The target was a TfoX-like protein from Edaphobacter.

Target sequence: MSDPELVATISRLLSSLDGMSEKKSGTHASFLAGGKVFAFTRGGGSKGVALKLPRERIEYLTQRDDVAMLTMGKRTMKEWILLEPREPAEYRKDLPLFREAMAYAFADAGISKKKKR

Starting minibinder sequence: EEEEEEEIEEILRDFPWLSPEVRRVARWRLRRIFRRRRAAGDELSFEEKADIAINVIAAVESEFSQ

Structure prediction before any mutation:
Amino acid sequence: MSDPELVATISRLLSSLDGMSEKKSGTHASFLAGGKVFAFTRGGGSKGVALKLPRERIEYLTQRDDVAMLTMGKRTMKEWILLEPREPAEYRKDLPLFREAMAYAFADAGISKKKKR
Amino acid sequence: EEEEEEEIEEILRDFPWLSPEVRRVARWRLRRIFRRRRAAGDELSFEEKADIAINVIAAVESEFSQ
Repeated sequence: MSDPELVATISRLLSSLDGMSEKKSGTHASFLAGGKVFAFTRGGGSKGVALKLPRERIEYLTQRDDVAMLTMGKRTMKEWILLEPREPAEYRKDLPLFREAMAYAFADAGISKKKKR
Repeated sequence: EEEEEEEIEEILRDFPWLSPEVRRVARWRLRRIFRRRRAAGDELSFEEKADIAINVIAAVESEFSQ
């Protein structure tokens, strides 16, 4: 599967979510809620979709064979998972996780702006 | 400073699909953002910097995609 098919499939899957916005190119996309990215597709020949979730959820989710913690360089991200590469249609079963990530982003956006008060 | 430069490059290596133009603009914005946060007394962890970078990259890509 090419990256454009992955982007199209995830975009379609998430298109019904209220308050979601999307920034995409032909090979990858970022999905935003409350002005913050809560999910993005991996490009560069690797499929896979990263999601931002609370640390507690990640501890349980990474016990799945098809979920890993997201790595940035040599660092493991404590609030990001990678949904491992799979056929694009197979990401549909994890729509609830995308909903959780979106809700977390909305809450986090409010928290991150508290200093303005 | 040199540590923040290394962190920025470490993060950008995990986005190999970025065009040279997007990469250059994102790097420049991250330098400015992190310098301003440090001057304001904010001590950002690597994870917080990576989160900021993910959002900056998305914004810069959108600007080039028009």

Every structure and binding outcome here was predicted by computation, and none was measured.

The first mutant changed the binder's E to I at position 10, W to S at position 17 and E to W at position 47. Predicted affinity fell, and the starting design remained the incumbent. Position 10 lost its salt bridge to target R75 and hydrogen bond to the target K74 backbone. Serine only grazed the target where tryptophan had covered its H28, R42 and G43. Either loss could have mattered.

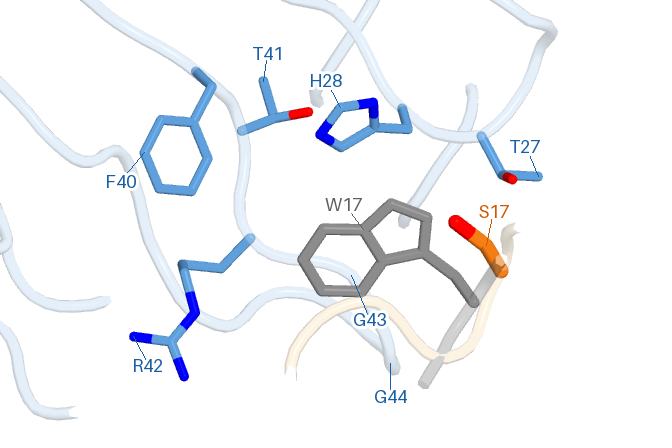
W to S at position 17, old side chain gray and new orange, with target residues including H28, R42 and G43 in blue. These views use one predicted model apiece and draw its polar contacts as dashes; the text follows the consensus of the predictions, so the two can differ.

With D to G at position 14 and W to Y at position 17, the mutant was predicted to bind better and became the incumbent. Position 14 traded contacts with target M72 and G73 for a hydrogen bond from its backbone to target R42, while tyrosine preserved the aromatic packing. Glycine's flexibility may have helped this helix end settle, though neither edit was tested alone.

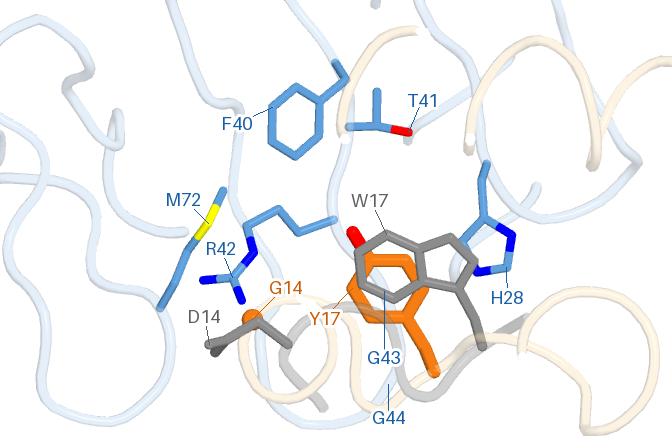
D to G at position 14 and W to Y at position 17, with target H28, R42 and M72.

Combining Y to W at position 17, E to D at position 47 and S to A at position 62 left predicted affinity about level, so the incumbent stayed. Either ring covered target H28, R42 and G43, aspartate kept a hydrogen bond to the target K78 backbone, and alanine still met target K23.

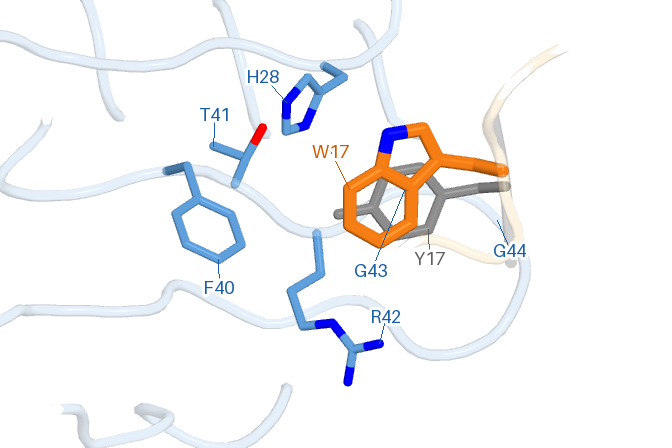
Y to W at position 17, beside target H28, R42 and G43.

A mutant with R to T at position 13, F to D at position 46 and D to Y at position 51 was disfavored by the calculation. Salt bridges formed to target R75, but position 46 left target M77 and position 51 lost its salt bridge to target K52. Exposed charge pairs may have been poor compensation for nonpolar packing.

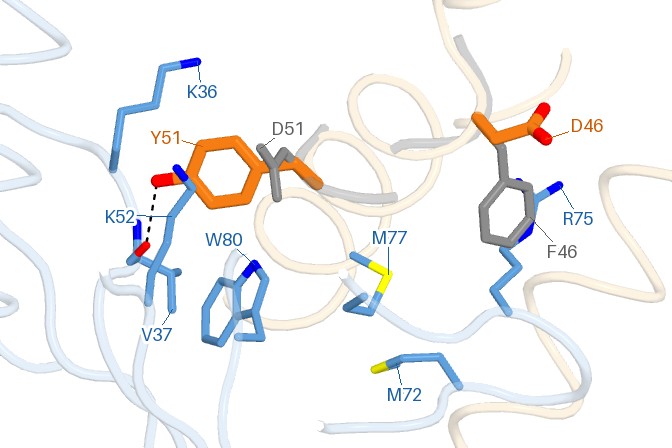
F to D at position 46 and D to Y at position 51, with target K52, R75, M77 and W80.

After the single edit N to P at position 55, predicted affinity fell sharply. Asparagine had rested against target V37 and hydrogen-bonded to its backbone, whereas proline touched target L32 instead. Proline cannot donate a hydrogen bond, and it probably also strained the binder's third helix.

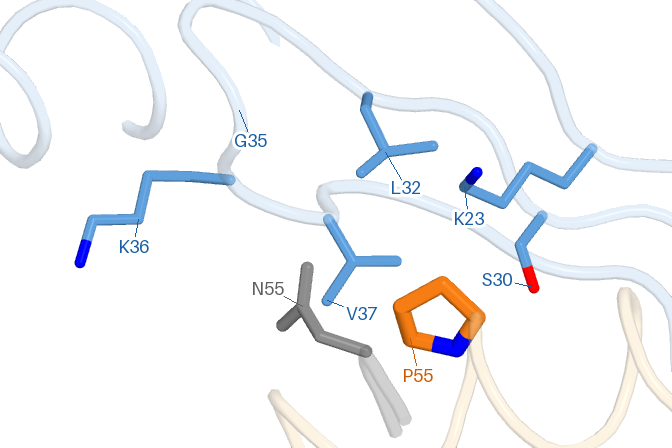
N to P at position 55, near target L32 and V37.

E to D at position 10, R to V at position 13 and F to L at position 46 together came out far behind in the prediction. Aspartate formed a salt bridge with target R75 but lost the hydrogen bond to the target K74 backbone, and leucine did not reach target M77. Shorter reach may have hurt, although these modest shifts hardly explained so large a drop.

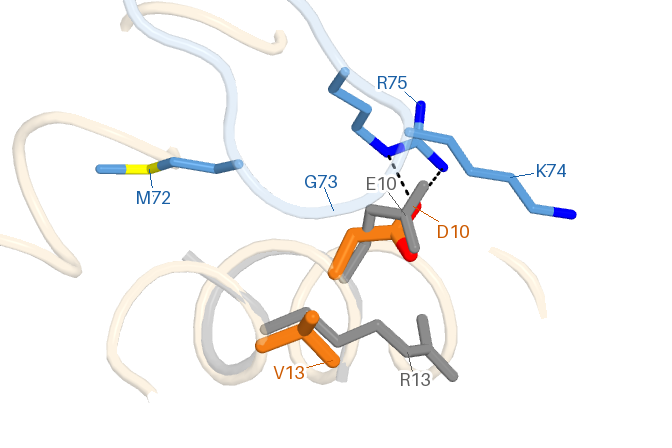
E to D at position 10 and R to V at position 13, with target G73, K74 and R75.

On its own, R to Y at position 13 was predicted to bind worse. Both side chains lay against target G73, but binder E10 left that glycine and paired with target R75. The bulky ring may have disturbed its neighbor's fit.

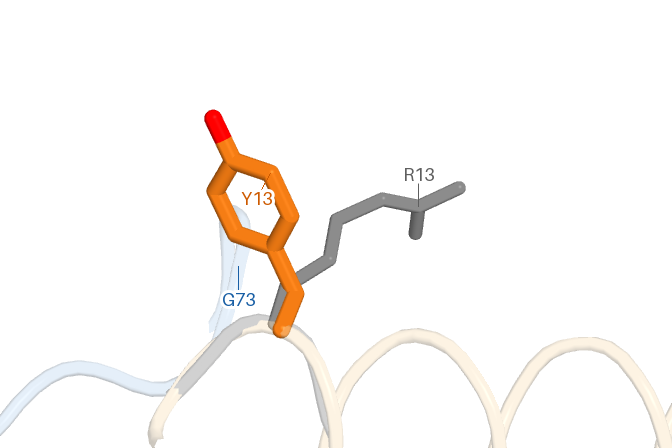
R to Y at position 13, beside target G73.

The next mutant, G to W at position 14 with S to E at position 62, was disfavored by the calculation. Tryptophan added packing against target F40, R42, L70 and M72, and glutamate formed a salt bridge with target K23. However, binder I54 lost target M72 and binder R13 lost target G73, suggesting that new contacts displaced more useful ones.

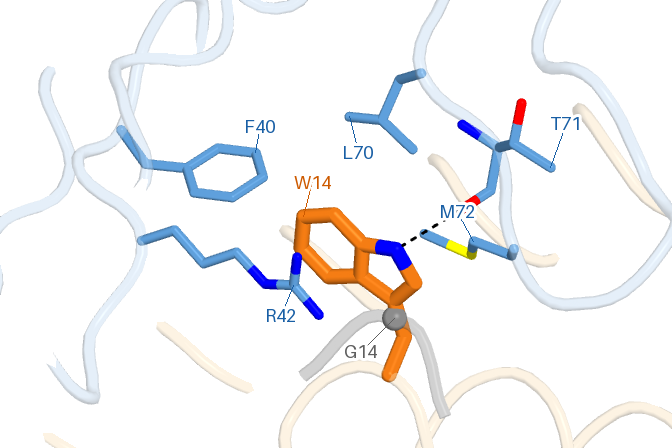
G to W at position 14, among target F40, R42, L70 and M72.

Y to M at position 17, F to W at position 46 and S to K at position 65 lowered predicted affinity. Methionine and tryptophan both gained contacts, but position 65 let go of target S25, and binder E47 lost its hydrogen bond to the target K78 backbone. Flexible methionine may also have been a poor substitute for a flat ring.

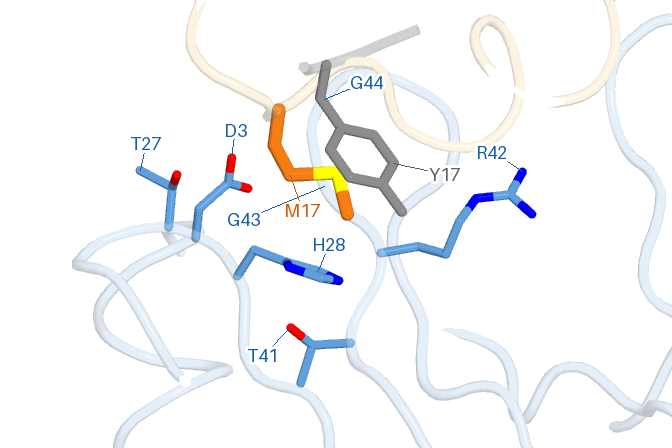
Y to M at position 17, with target T27, H28, R42 and G43.

Carrying E to D at position 10, E to M at position 47 and S to T at position 62, another mutant came out behind in the prediction. Hydrogen bonds to the target backbone at K74 and K78 disappeared, and threonine only brushed target K23. Aspartate's salt bridge to target R75 apparently did not make up the difference.

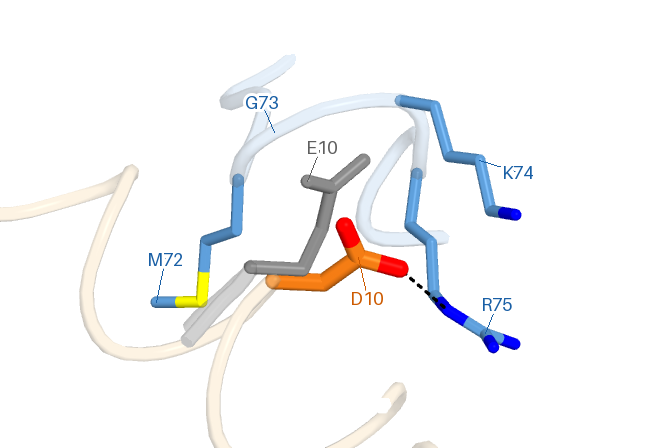
E to D at position 10, near target G73, K74 and R75.

E to A at position 6, Y to W at position 17 and E to D at position 47 made little difference to the prediction and were not kept. Position 6 had no lasting target contact before or after, and the other edits preserved the ring packing and the bond to the target K78 backbone.

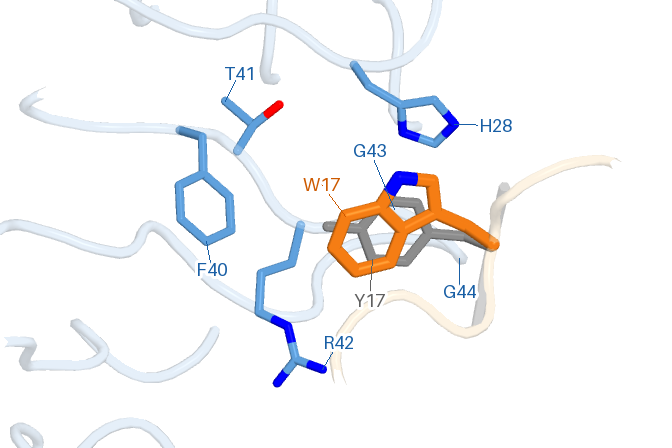
Y to W at position 17, with target H28, F40 and R42.

With I to L at position 54, N to S at position 55 and A to V at position 58, the mutant was predicted to bind far worse. Leucine missed target M72, serine lost hold of target V37, and binder D51 no longer hydrogen-bonded to target W80. Valine did pack against target K23, but the central stretch of this helix seemed to fit less well overall.

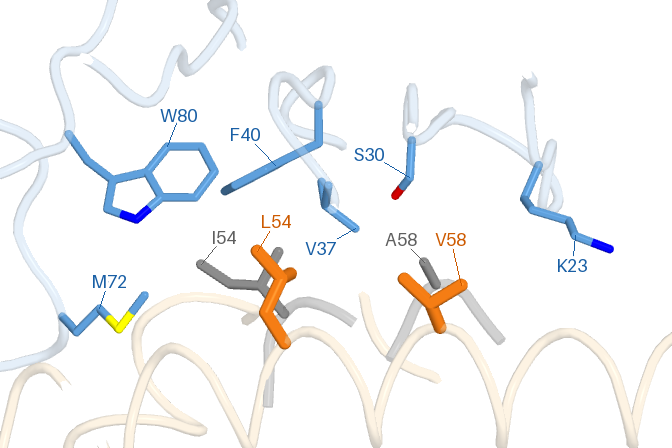
I to L at position 54 and A to V at position 58, with target K23, V37, F40, M72 and W80.

Predicted affinity after E to S at position 61 rose, making this mutant the incumbent. Glutamate had packed against target H28 and hydrogen-bonded to it, while serine hardly reached it. Binder F15 now packed against that histidine, and binder Y17 hydrogen-bonded to it and to the target T41 backbone. Trimming one side chain probably made room for better partners.

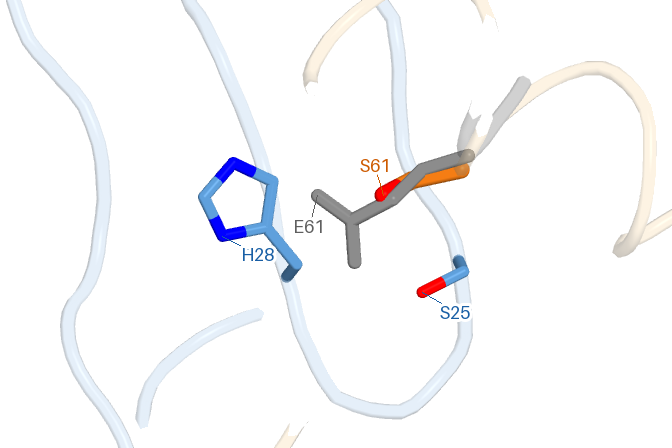
E to S at position 61, near target S25 and H28.

S to A at position 62 roughly tied with the incumbent in the prediction and was not carried forward. Both residues sat against target K23, so the hydroxyl appeared dispensable.

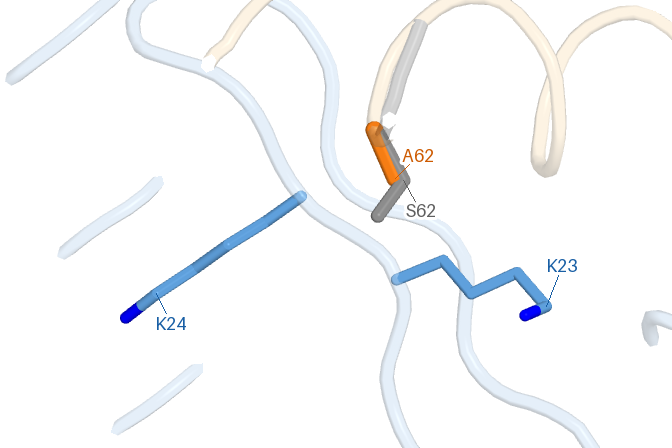
S to A at position 62, beside target K23 and K24.

When F to V at position 15, Y to N at position 17 and I to V at position 54 came together, predicted affinity fell. Neither valine reached target M72, and positions 15 and 17 both lost target H28. Asparagine found other hydrogen bonds, but these probably could not replace the packing of the larger side chains.

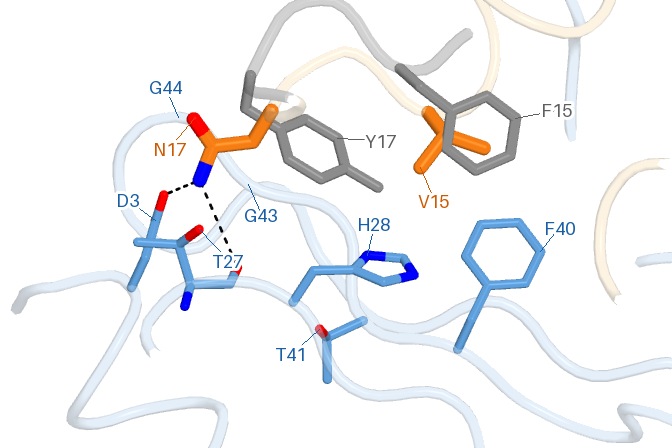
F to V at position 15 and Y to N at position 17, with target H28, F40 and M72.

The mutant with E to N at position 1, R to L at position 23 and E to D at position 47 came out ahead in the prediction and became the incumbent. Positions 1 and 23 had no stable target contact in either form, while aspartate kept target K78 and gave up target M77. The contacts did not explain the gain.

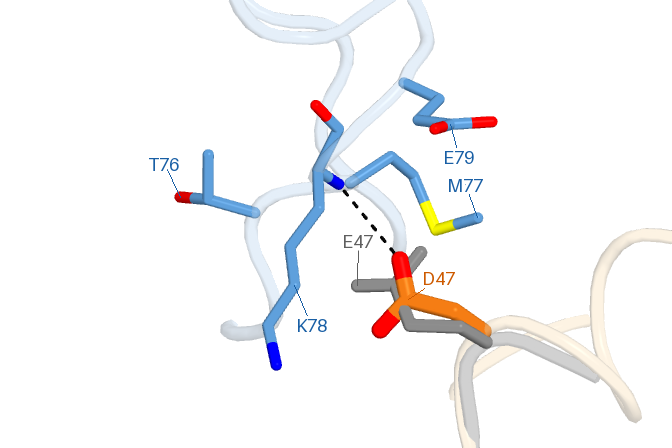
E to D at position 47, near target M77 and K78.

R to S at position 13 left predicted affinity essentially unchanged, and arginine stayed. Packing against target G73 gave way to a hydrogen bond with its backbone, and binder E10 gained a salt bridge to target R75. Unlike tyrosine, a small polar residue seemed easy to accommodate here.

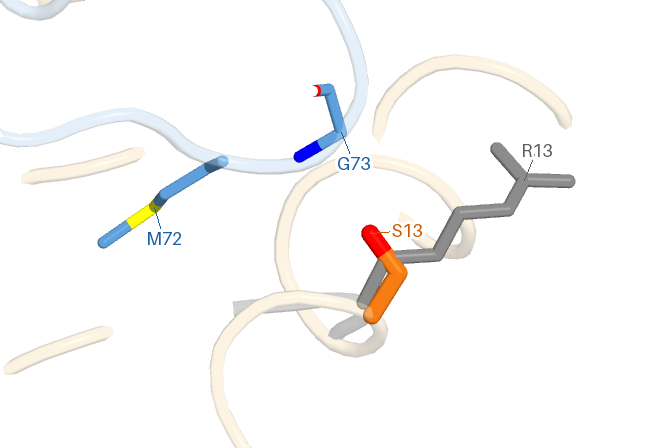
R to S at position 13, with target M72 and G73.

D to V at position 51 was neither favored nor disfavored by the calculation, so the incumbent held. Valine gave up a salt bridge to target K52 and a hydrogen bond to target W80. Those bonds may only just have repaid the cost of stripping water from aspartate.

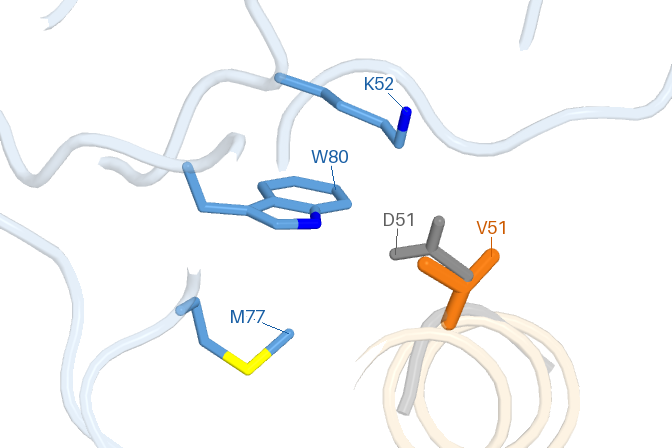
D to V at position 51, near target K52 and W80.

The best design overall was this incumbent: NEEEEEEIEEILRGFPYLSPEVLRVARWRLRRIFRRRRAAGDELSFDEKADIAINVIAAVSSEFSQ

It was predicted to bind far better than the start, with a confidently modelled interface. It carried E to N at position 1, D to G at position 14, W to Y at position 17, R to L at position 23, E to D at position 47 and E to S at position 61.

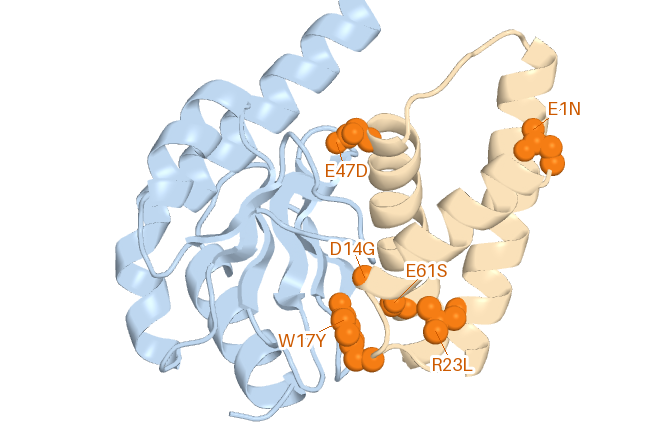
The whole final complex, target pale blue and binder pale orange, with side chains that differ from the start as orange spheres.

The predictions favored a binder with substantial nonpolar side chains, F15 and I54, against target F40 and M72, and an aromatic residue at position 17 over target H28, R42 and G43. A small residue at position 61 appeared to leave that histidine available to the binder's rings. They also favored asparagine at position 55, bonded to the target V37 backbone. Glutamate at position 10, glycine at 14, phenylalanine at 46 and an acidic residue at 47 completed the pattern, though these preferences, like those at 15, 17 and 54, rested on combined edits.

The calculation tolerated serine at binder position 13, valine at 51 and alanine at 62. It disfavored tyrosine at 13 and, strongly, proline at 55, along with combinations that shrank the nonpolar contacts, removed the ring at 17 or crowded position 14. Added salt bridges were no reliable route to higher predicted affinity.